# Nanobody variants against a DUF2188 domain-containing protein

The target is a DUF2188 domain-containing protein from Cytophagales.

Target sequence: MWSTTHFPAAMRSLNPSTRAKAIEIANQLLEQGQIDNQKAVAISVDEARRWARKASSEQAWVQARTFA

Starting nanobody, numbered sequentially along the chain: QVQLQESGGGLVQPGSSLRLSCAASGFTFSTYTMAWVRQAPGKGPEWVSSIRDDSSLTWYATSVKGRFSISRDNPSKTLYLQMNSLRPEDSAVYYCARAEFIIGLGPIDYRGQGTQVTVSS

A model of the two together, with the target as the first chain:
């Protein structure tokens, strides 16, 4: 799938930490098998940007448990 | 303190519909992605569906897509799951949860008592 050295052009404008998150999300979306590459990339970029904004402003997940 | 209280479960026959509700308190509901998680006897928890804080995107597990509909009402701090065309394999305890991502990945925080849904012929 994609990696930090081989990622879609749509992710070029993301800073490194946001891009790494987008790559992780996109690969997981494609593993789910519900959508094509183009839609997976679009959703992952949007989710990663939302994640980056929340990470800079809050600590909401300190007590959350990782879904196993 | 964060509280999530689920309701609306029951015993129904295959093909029936149910609507689950979750009353949230103790946190800013309108800023969290919310999710439903279910757990059948002897199985691990399974993510079912998620909805963004502003409802701009909903996401479903493949097993329920097209049959279940997630929604929320931020003024009343309530999360909903409309379950249509229920099948015996949907039988589980359903939990309301806070999620980090829409796609059923990352931390998912469920802490309510859950509501039992039983679908049997």
């Amino acid at each position: 799938m994609w990696s930090t050295t081989h990622f879609p052009a749509a992710m070029r404008s993301l800073n490194p930490s946001t891009r790494a998150k987008a790559i992780e999300i996109a690969n997981q979306l494609l593993e789910q098998g519900q959508i094509d590459n183009q839609k997976a990339v679009a959703i992952s970029v949007d989710e990663a940007r939302r994640w980056a904004r929340k990470a800079s402003s809050e600590q909401a997940w300190v007590q959350a448990r990782t879904f196993a | 303190q964060v509280q999530l209280q689920e309701s609306g479960g029951g015993l129904v026959q295959p093909g029936s519909s149910l609507r689950l509700s979750c009353a949230a308190s103790g946190f800013t509901f309108s800023t969290y992605t919310m999710a439903w998680v279910r757990q059948a006897p002897g199985k691990g928890p399974e993510w079912v569906s998620s909805i963004r804080d502003d409802s701009s995107l909903t996401w479903y597990a493949t097993s329920v897509k097209g049959r279940f509909s997630i929604s929320r009402d931020n003024p009343s701090k309530t999360l909903y799951l409309q379950m249509n065309s229920l099948r015996p394999e949907d039988s589980a305890v359903y939990y309301c949860a806070r999620a980090e991502f829409i796609i059923g990945l990352g931390p998912i925080d469920y802490r309510g008592q859950g509501t039992q849904v039983t679908v049997s012929s």

All structures and outcomes here are computed predictions, and no binding has been measured.

## 1. E100D+F101H+G106S+D109W

In the binder's CDR3, E100 rests against target W51 and W61, and F101 against target K21, I25 and W51. G106 grazes target F67, and D109 meets target A64. The variant scores above the starting design and becomes the parent.

The pose shifts. D100 keeps target W51, while H101 contacts target I25 and E47 and hydrogen-bonds to Q28. S106 and W109 have no stable partners. Binder I103 gains packing against target Q32, Y32 leaves target W61, and framework V37 and P45 leave target F67. Histidine may suit this partly polar patch, but no mutation can be credited alone.

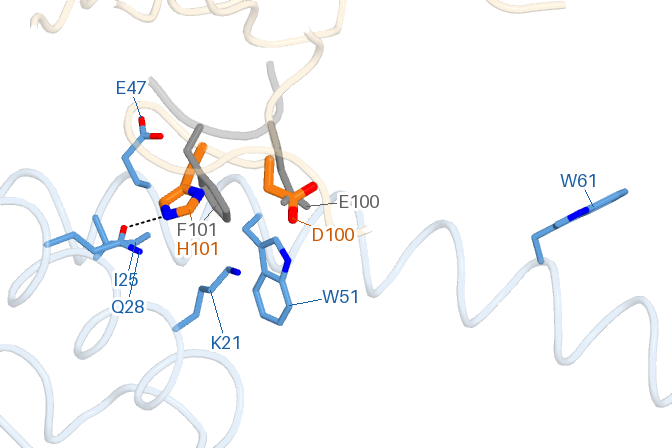
F101H and E100D, with old side chains in gray, new ones in orange, and target residues including I25, Q28 and W51 in blue. These views use one predicted model apiece and draw its polar contacts as dashes; the text goes by what most predictions agree on, which may be fewer bonds.

## 2. I102L

CDR3 residue I102 lies against target E47 and forms a backbone hydrogen bond with it. Leucine ranks far lower, and the parent stays. The variant cannot be placed reliably. Since hydrophobicity hardly changes, isoleucine's β-branched shape may be what matters.

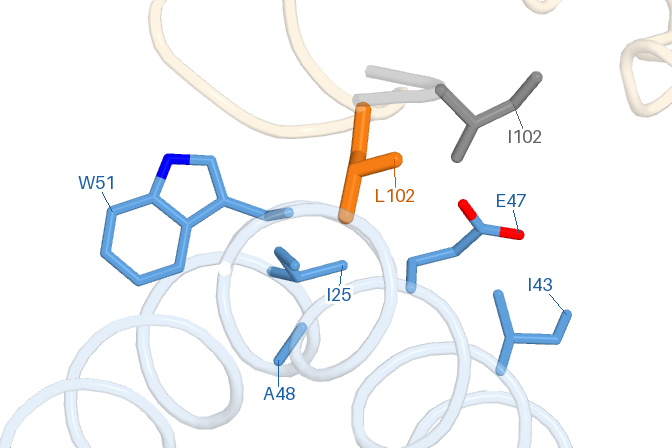
I102L beside target I25, I43, E47 and W51.

## 3. I103F

Next along CDR3, I103 nestles against target Q28, L29 and Q32. Phenylalanine scores below the parent and is not kept. Its pose is uncertain, but the ring may be too bulky for this stretch of helix.

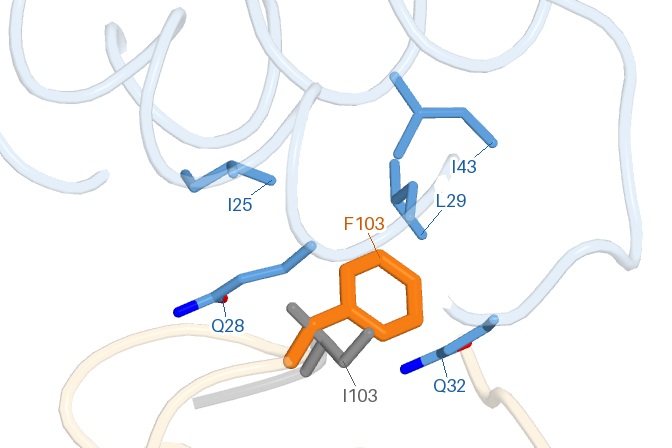
I103F with target Q28, L29 and Q32.

## 4. D53K+L57E+H101S+I103Q

In CDR2, D53 forms a salt bridge with target R50, and L57 brushes target I43 and E47. In CDR3, H101 contacts target I25, Q28 and E47, and I103 target Q28, L29 and Q32. The combination is predicted to impair binding severely and is dropped.

No dependable pose emerges. Lysine near target R50 and glutamate near target E47 could both be repelled, though neither is tested alone.

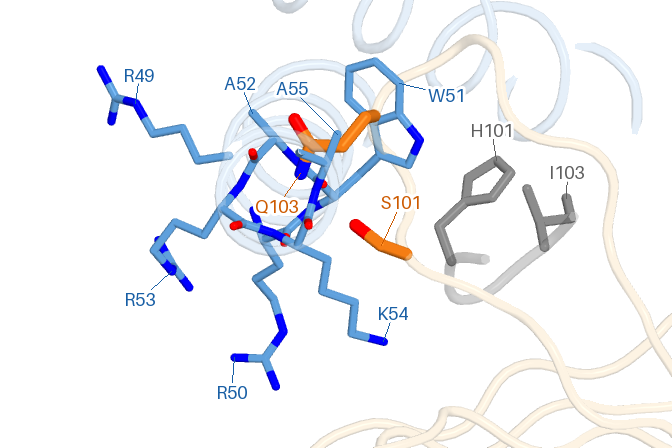
H101S and I103Q, with the variant overlaid on the parent's pose and target R49 through A55 drawn.

## 5. P107A

P107, in CDR3, has no persistent target contact in the parent. With alanine the modelled interface improves greatly, and this variant becomes the parent.

A107 has no stable partner either, but hydrogen bonds appear elsewhere: binder T31 to target K54, binder S106 to target E24, and a backbone bond from binder Y60 to target Q32. Removing proline's backbone constraint plausibly lets the loop settle more favorably.

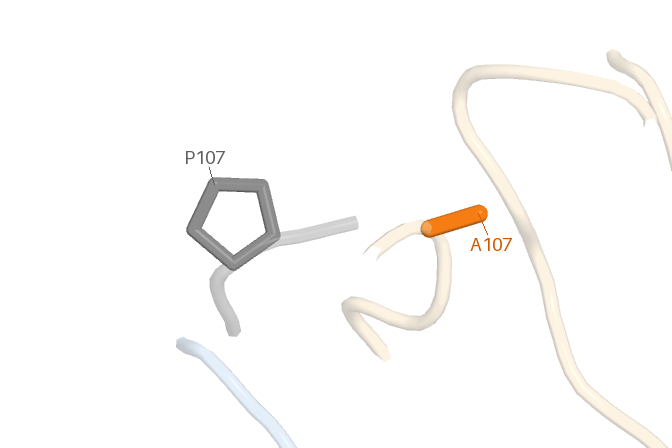
P107A, with the old binder overlaid on the new pose and no target residue near enough to draw.

## 6. L57H

CDR2 residue L57 only skims target I43 and E47. Histidine scores far below the parent and is discarded. The complex is too uncertain to interpret, and leucine's light contacts do not explain so large a loss.

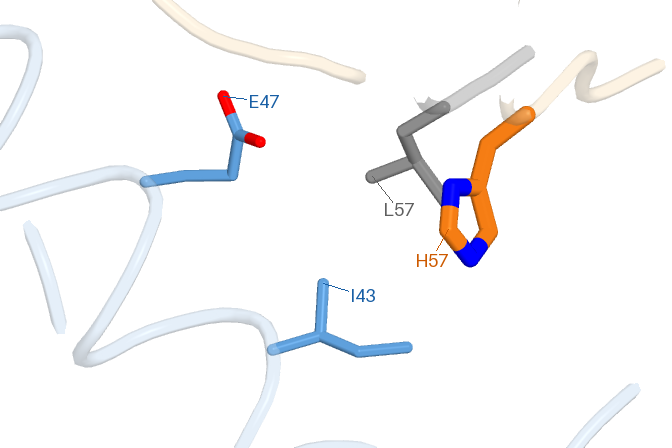
L57H next to target I43 and E47.

## 7. R52Y+D54T+I102P+I108V

CDR2 residue R52 forms salt bridges with target D46 and E47 and lies against the like-charged R50. Binder I102 holds target E47, while D54 and I108 graze target R50 and T66, respectively. The variant ranks far lower, leaving the parent in place.

Its placement is unreliable. Tyrosine removes a charge and proline removes a backbone NH, and either could weaken the modelled hold around target E47.

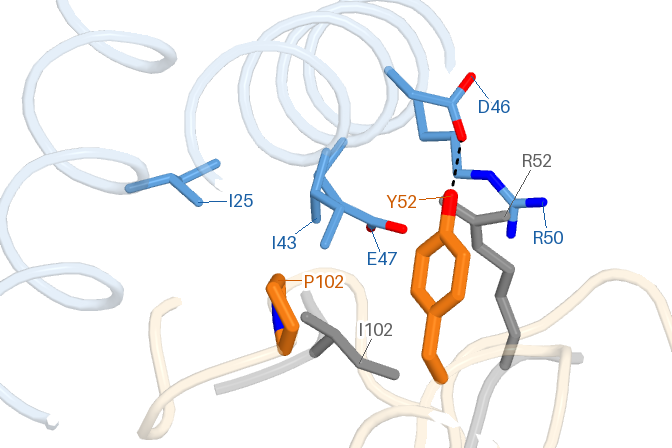
R52Y and I102P near target D46, E47 and R50.

## 8. Y32F+D54R+I103R+G104Q

CDR1 residue Y32 leans on target K54 and hydrogen-bonds to target E58. Binder I103 covers target Q28, L29 and Q32, while D54 and G104 lightly touch target R50 and Q28, respectively. Predicted to bind much more weakly, the variant is set aside.

There is no trustworthy pose. Possible causes include the lost tyrosine hydroxyl and a charge introduced beside the target's nonpolar L29.

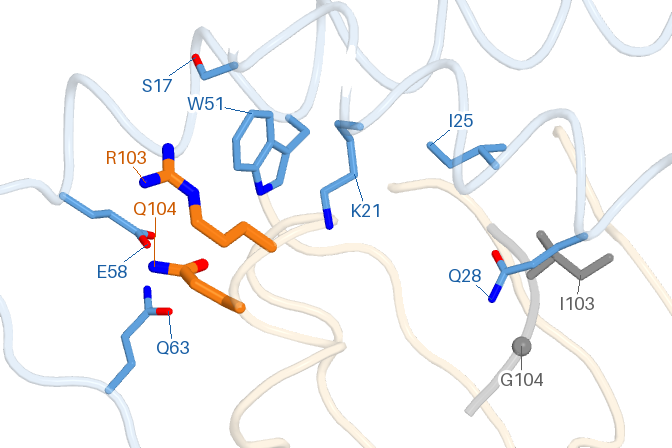
I103R and G104Q, with the variant overlaid on the parent's pose and target K21, I25, Q28 and W51 drawn.

## 9. W59M

In CDR2, W59 spans target L29, I35 and I43 and hydrogen-bonds to target Q32. The modelled interface deteriorates with methionine, so tryptophan stays.

M59 retains only target L29, although binder W47 gains contact with target Q32. A slim thioether probably cannot replace the indole's broad face and hydrogen-bond donor.

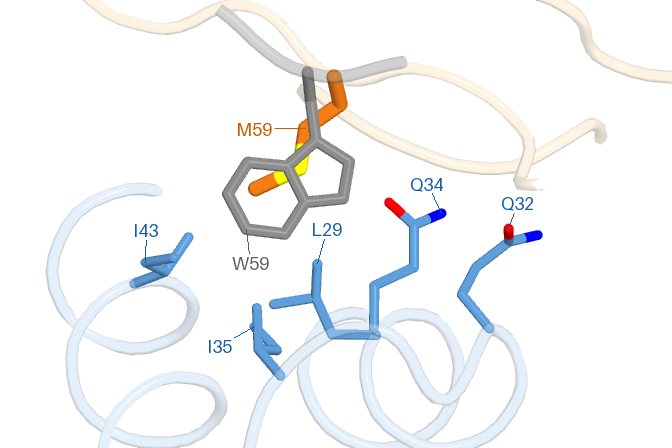
W59M among target L29, Q32, I35 and I43.

## 10. I102R

Binder I102 meets target E47 through packing and a backbone hydrogen bond. Arginine ranks far lower and is not adopted. No convincing pose forms, despite a charge that could complement E47. Together with I102L, this suggests the position depends on a compact, specific shape.

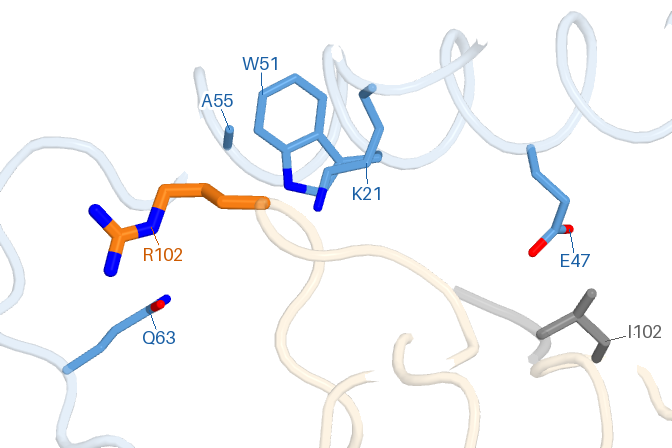
I102R, with the variant overlaid on the parent's pose and target K21, E47 and W51 drawn.

## 11. Y110S

Y110, at the end of CDR3, makes no lasting target contact in the parent. Serine is predicted to improve binding and is carried forward. S110 also lacks a stable partner, so contacts do not explain the gain.

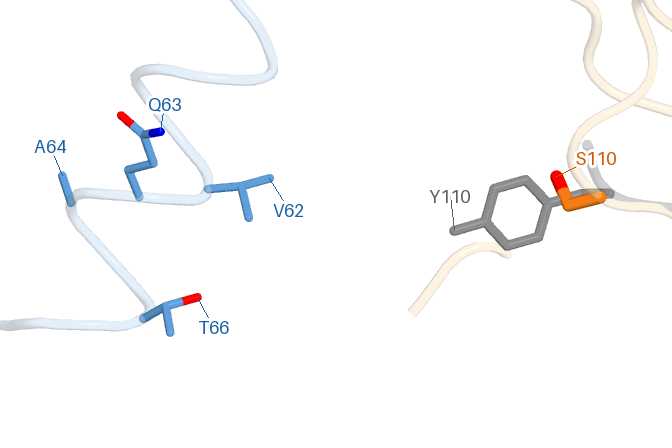
Y110S with target V62, Q63, A64 and T66.

## 12. D100E

Binder D100 now forms a salt bridge with target K21, and both touches and hydrogen-bonds to target W51. Restoring glutamate scores far below the parent, and aspartate stays.

E100 keeps the bridge and the packing and adds a bridge to target R65, but loses the hydrogen bond. The shorter side chain seems to position its carboxylate better for target W51.

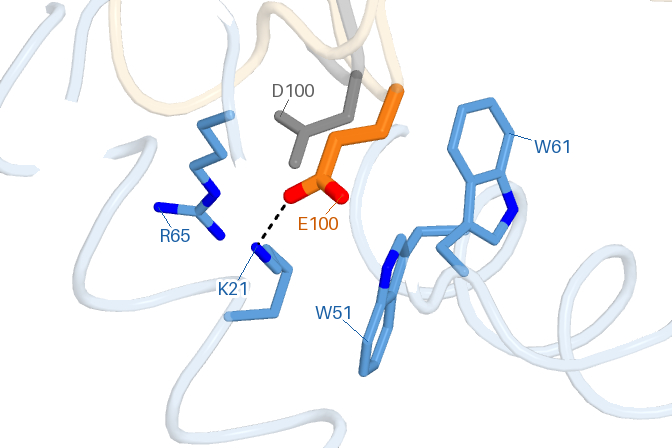
D100E with target K21, W51, W61 and R65.

## 13. H101E

In the parent, H101 hydrogen-bonds to target K21 and Q28 and sits against K21 and I25. Glutamate is predicted to impair binding sharply and is rejected. The pose is unresolved. A carboxylate may cover target I25 poorly and be repelled by nearby target E24 and E47.

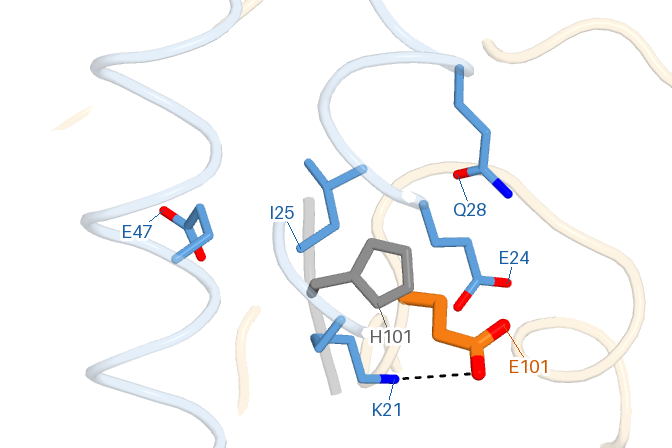
H101E amid target K21, E24, I25, Q28 and E47.

## 14. T31E+A99T+H101G+I103V

CDR1 residue T31 hydrogen-bonds to target K54, while A99 in CDR3 has no regular partner. H101 engages target K21, I25 and Q28, and I103 target Q28, L29 and Q32. The modelled interface deteriorates greatly, and the parent stands.

New contacts cannot be assigned. Shrinking positions 101 and 103 probably removes packing, but the other mutations may contribute.

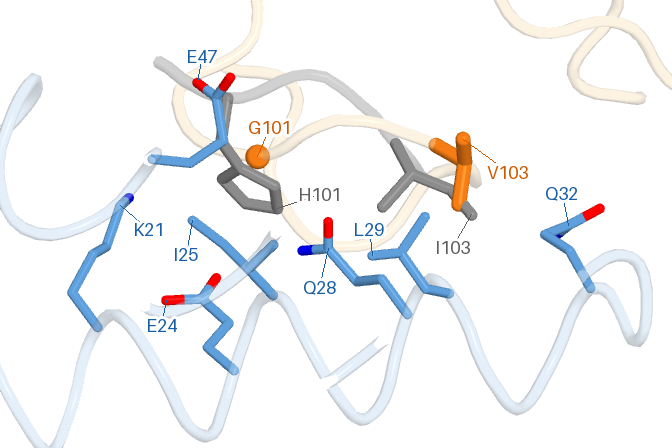
I103V and H101G near target K21, I25, Q28, L29 and Q32.

## 15. D100E+H101F+I102L+S106G

Within CDR3, D100 contacts target K21 and W51, H101 target K21, I25 and Q28, and I102 target E47. S106 hydrogen-bonds to target E24 and Q28. This variant ranks far lower and is dropped.

It has no well-defined pose. D100E and I102L each score poorly alone, and the other mutations remove hydrogen-bonding side chains, so several losses may combine.

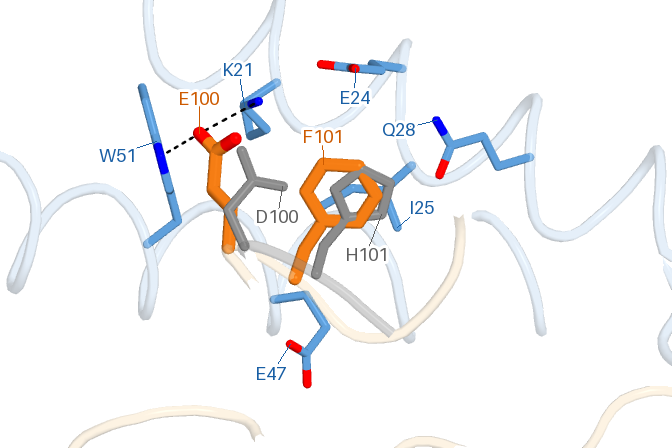
H101F and D100E beside target K21, I25, Q28 and W51.

## 16. T31E+Y32S+H101F+G104Y

Binder T31 bonds to target K54, and Y32 contacts target K54 and E58. H101 bonds to target K21 and Q28, while G104 just reaches Q28. The variant is predicted to bind far more weakly and is not retained.

Its docking is uncertain. Phenylalanine cannot supply histidine's hydrogen bonds, and tyrosine at 104 may crowd the loop, though the effects cannot be separated.

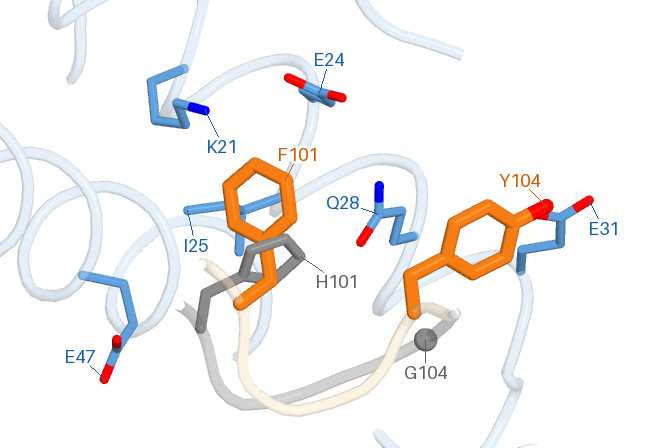
H101F and G104Y with target K21, I25, Q28 and E31.

## 17. Y32R+L57M+W59Y+S106I

Binder Y32 contacts target K54 and E58, and L57 brushes target I43 and E47. W59 engages target L29, Q32, I35 and I43, while S106 bonds to target E24 and Q28. The combination scores far below the parent, which is kept.

No reliable arrangement is found. A smaller ring at 59 and the missing hydroxyl at 106 are plausible contributors.

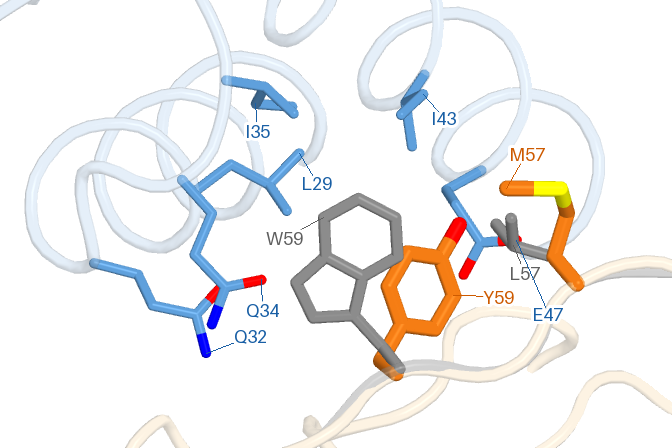
W59Y and L57M, with the variant overlaid on the parent's pose and target L29, Q32, I35 and I43 drawn.

## What the predictions favor

The best design carries E100D+F101H+G106S+P107A+D109W+Y110S, from variants 1, 5 and 11. It ranks far higher than the start, and its interface is predicted with moderate confidence.

Final sequence: QVQLQESGGGLVQPGSSLRLSCAASGFTFSTYTMAWVRQAPGKGPEWVSSIRDDSSLTWYATSVKGRFSISRDNPSKTLYLQMNSLRPEDSAVYYCARADHIIGLSAIWSRGQGTQVTVSS

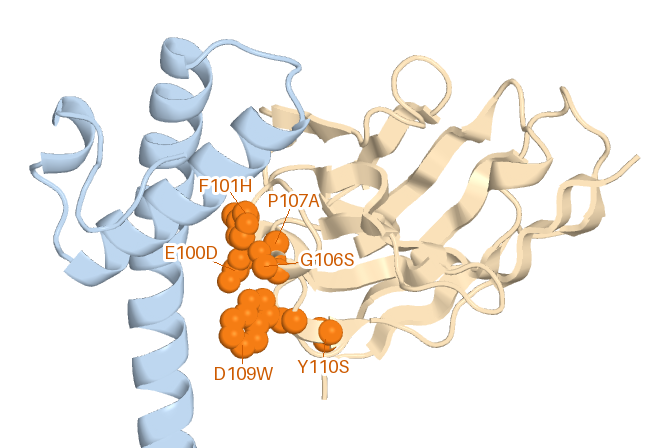
The final complex, with the target pale blue, the binder pale orange, and side chains that differ from the start as orange spheres.

The predictions favor a closely fitted CDR3. It has a short acid at 100 for target K21 and W51, histidine at 101 for target K21, I25 and Q28, and isoleucines at 102 and 103 against target E47 and the patch around L29. Every single substitution tried at these positions ranks lower. Binder S106 adds hydrogen bonds to target E24 and Q28, though it is never tested alone. Alanine at 107 and serine at 110 are preferred without stable contacts of their own.

In CDR2, the models favor tryptophan at 59 over target L29, I35 and I43, and prefer leucine to histidine at 57. Binder R52 and D53 complement target D46, E47 and R50, while CDR1's T31 and Y32 hydrogen-bond to target K54 and E58. Support for these charged and hydroxyl-bearing residues comes only from contacts and combined mutations.

The predictions argue against lengthening the acid at 100, placing an acid at 101, reshaping 102, enlarging 103 or giving up the indole at 59. Even mutations as conservative as D100E and I102L carry large predicted costs.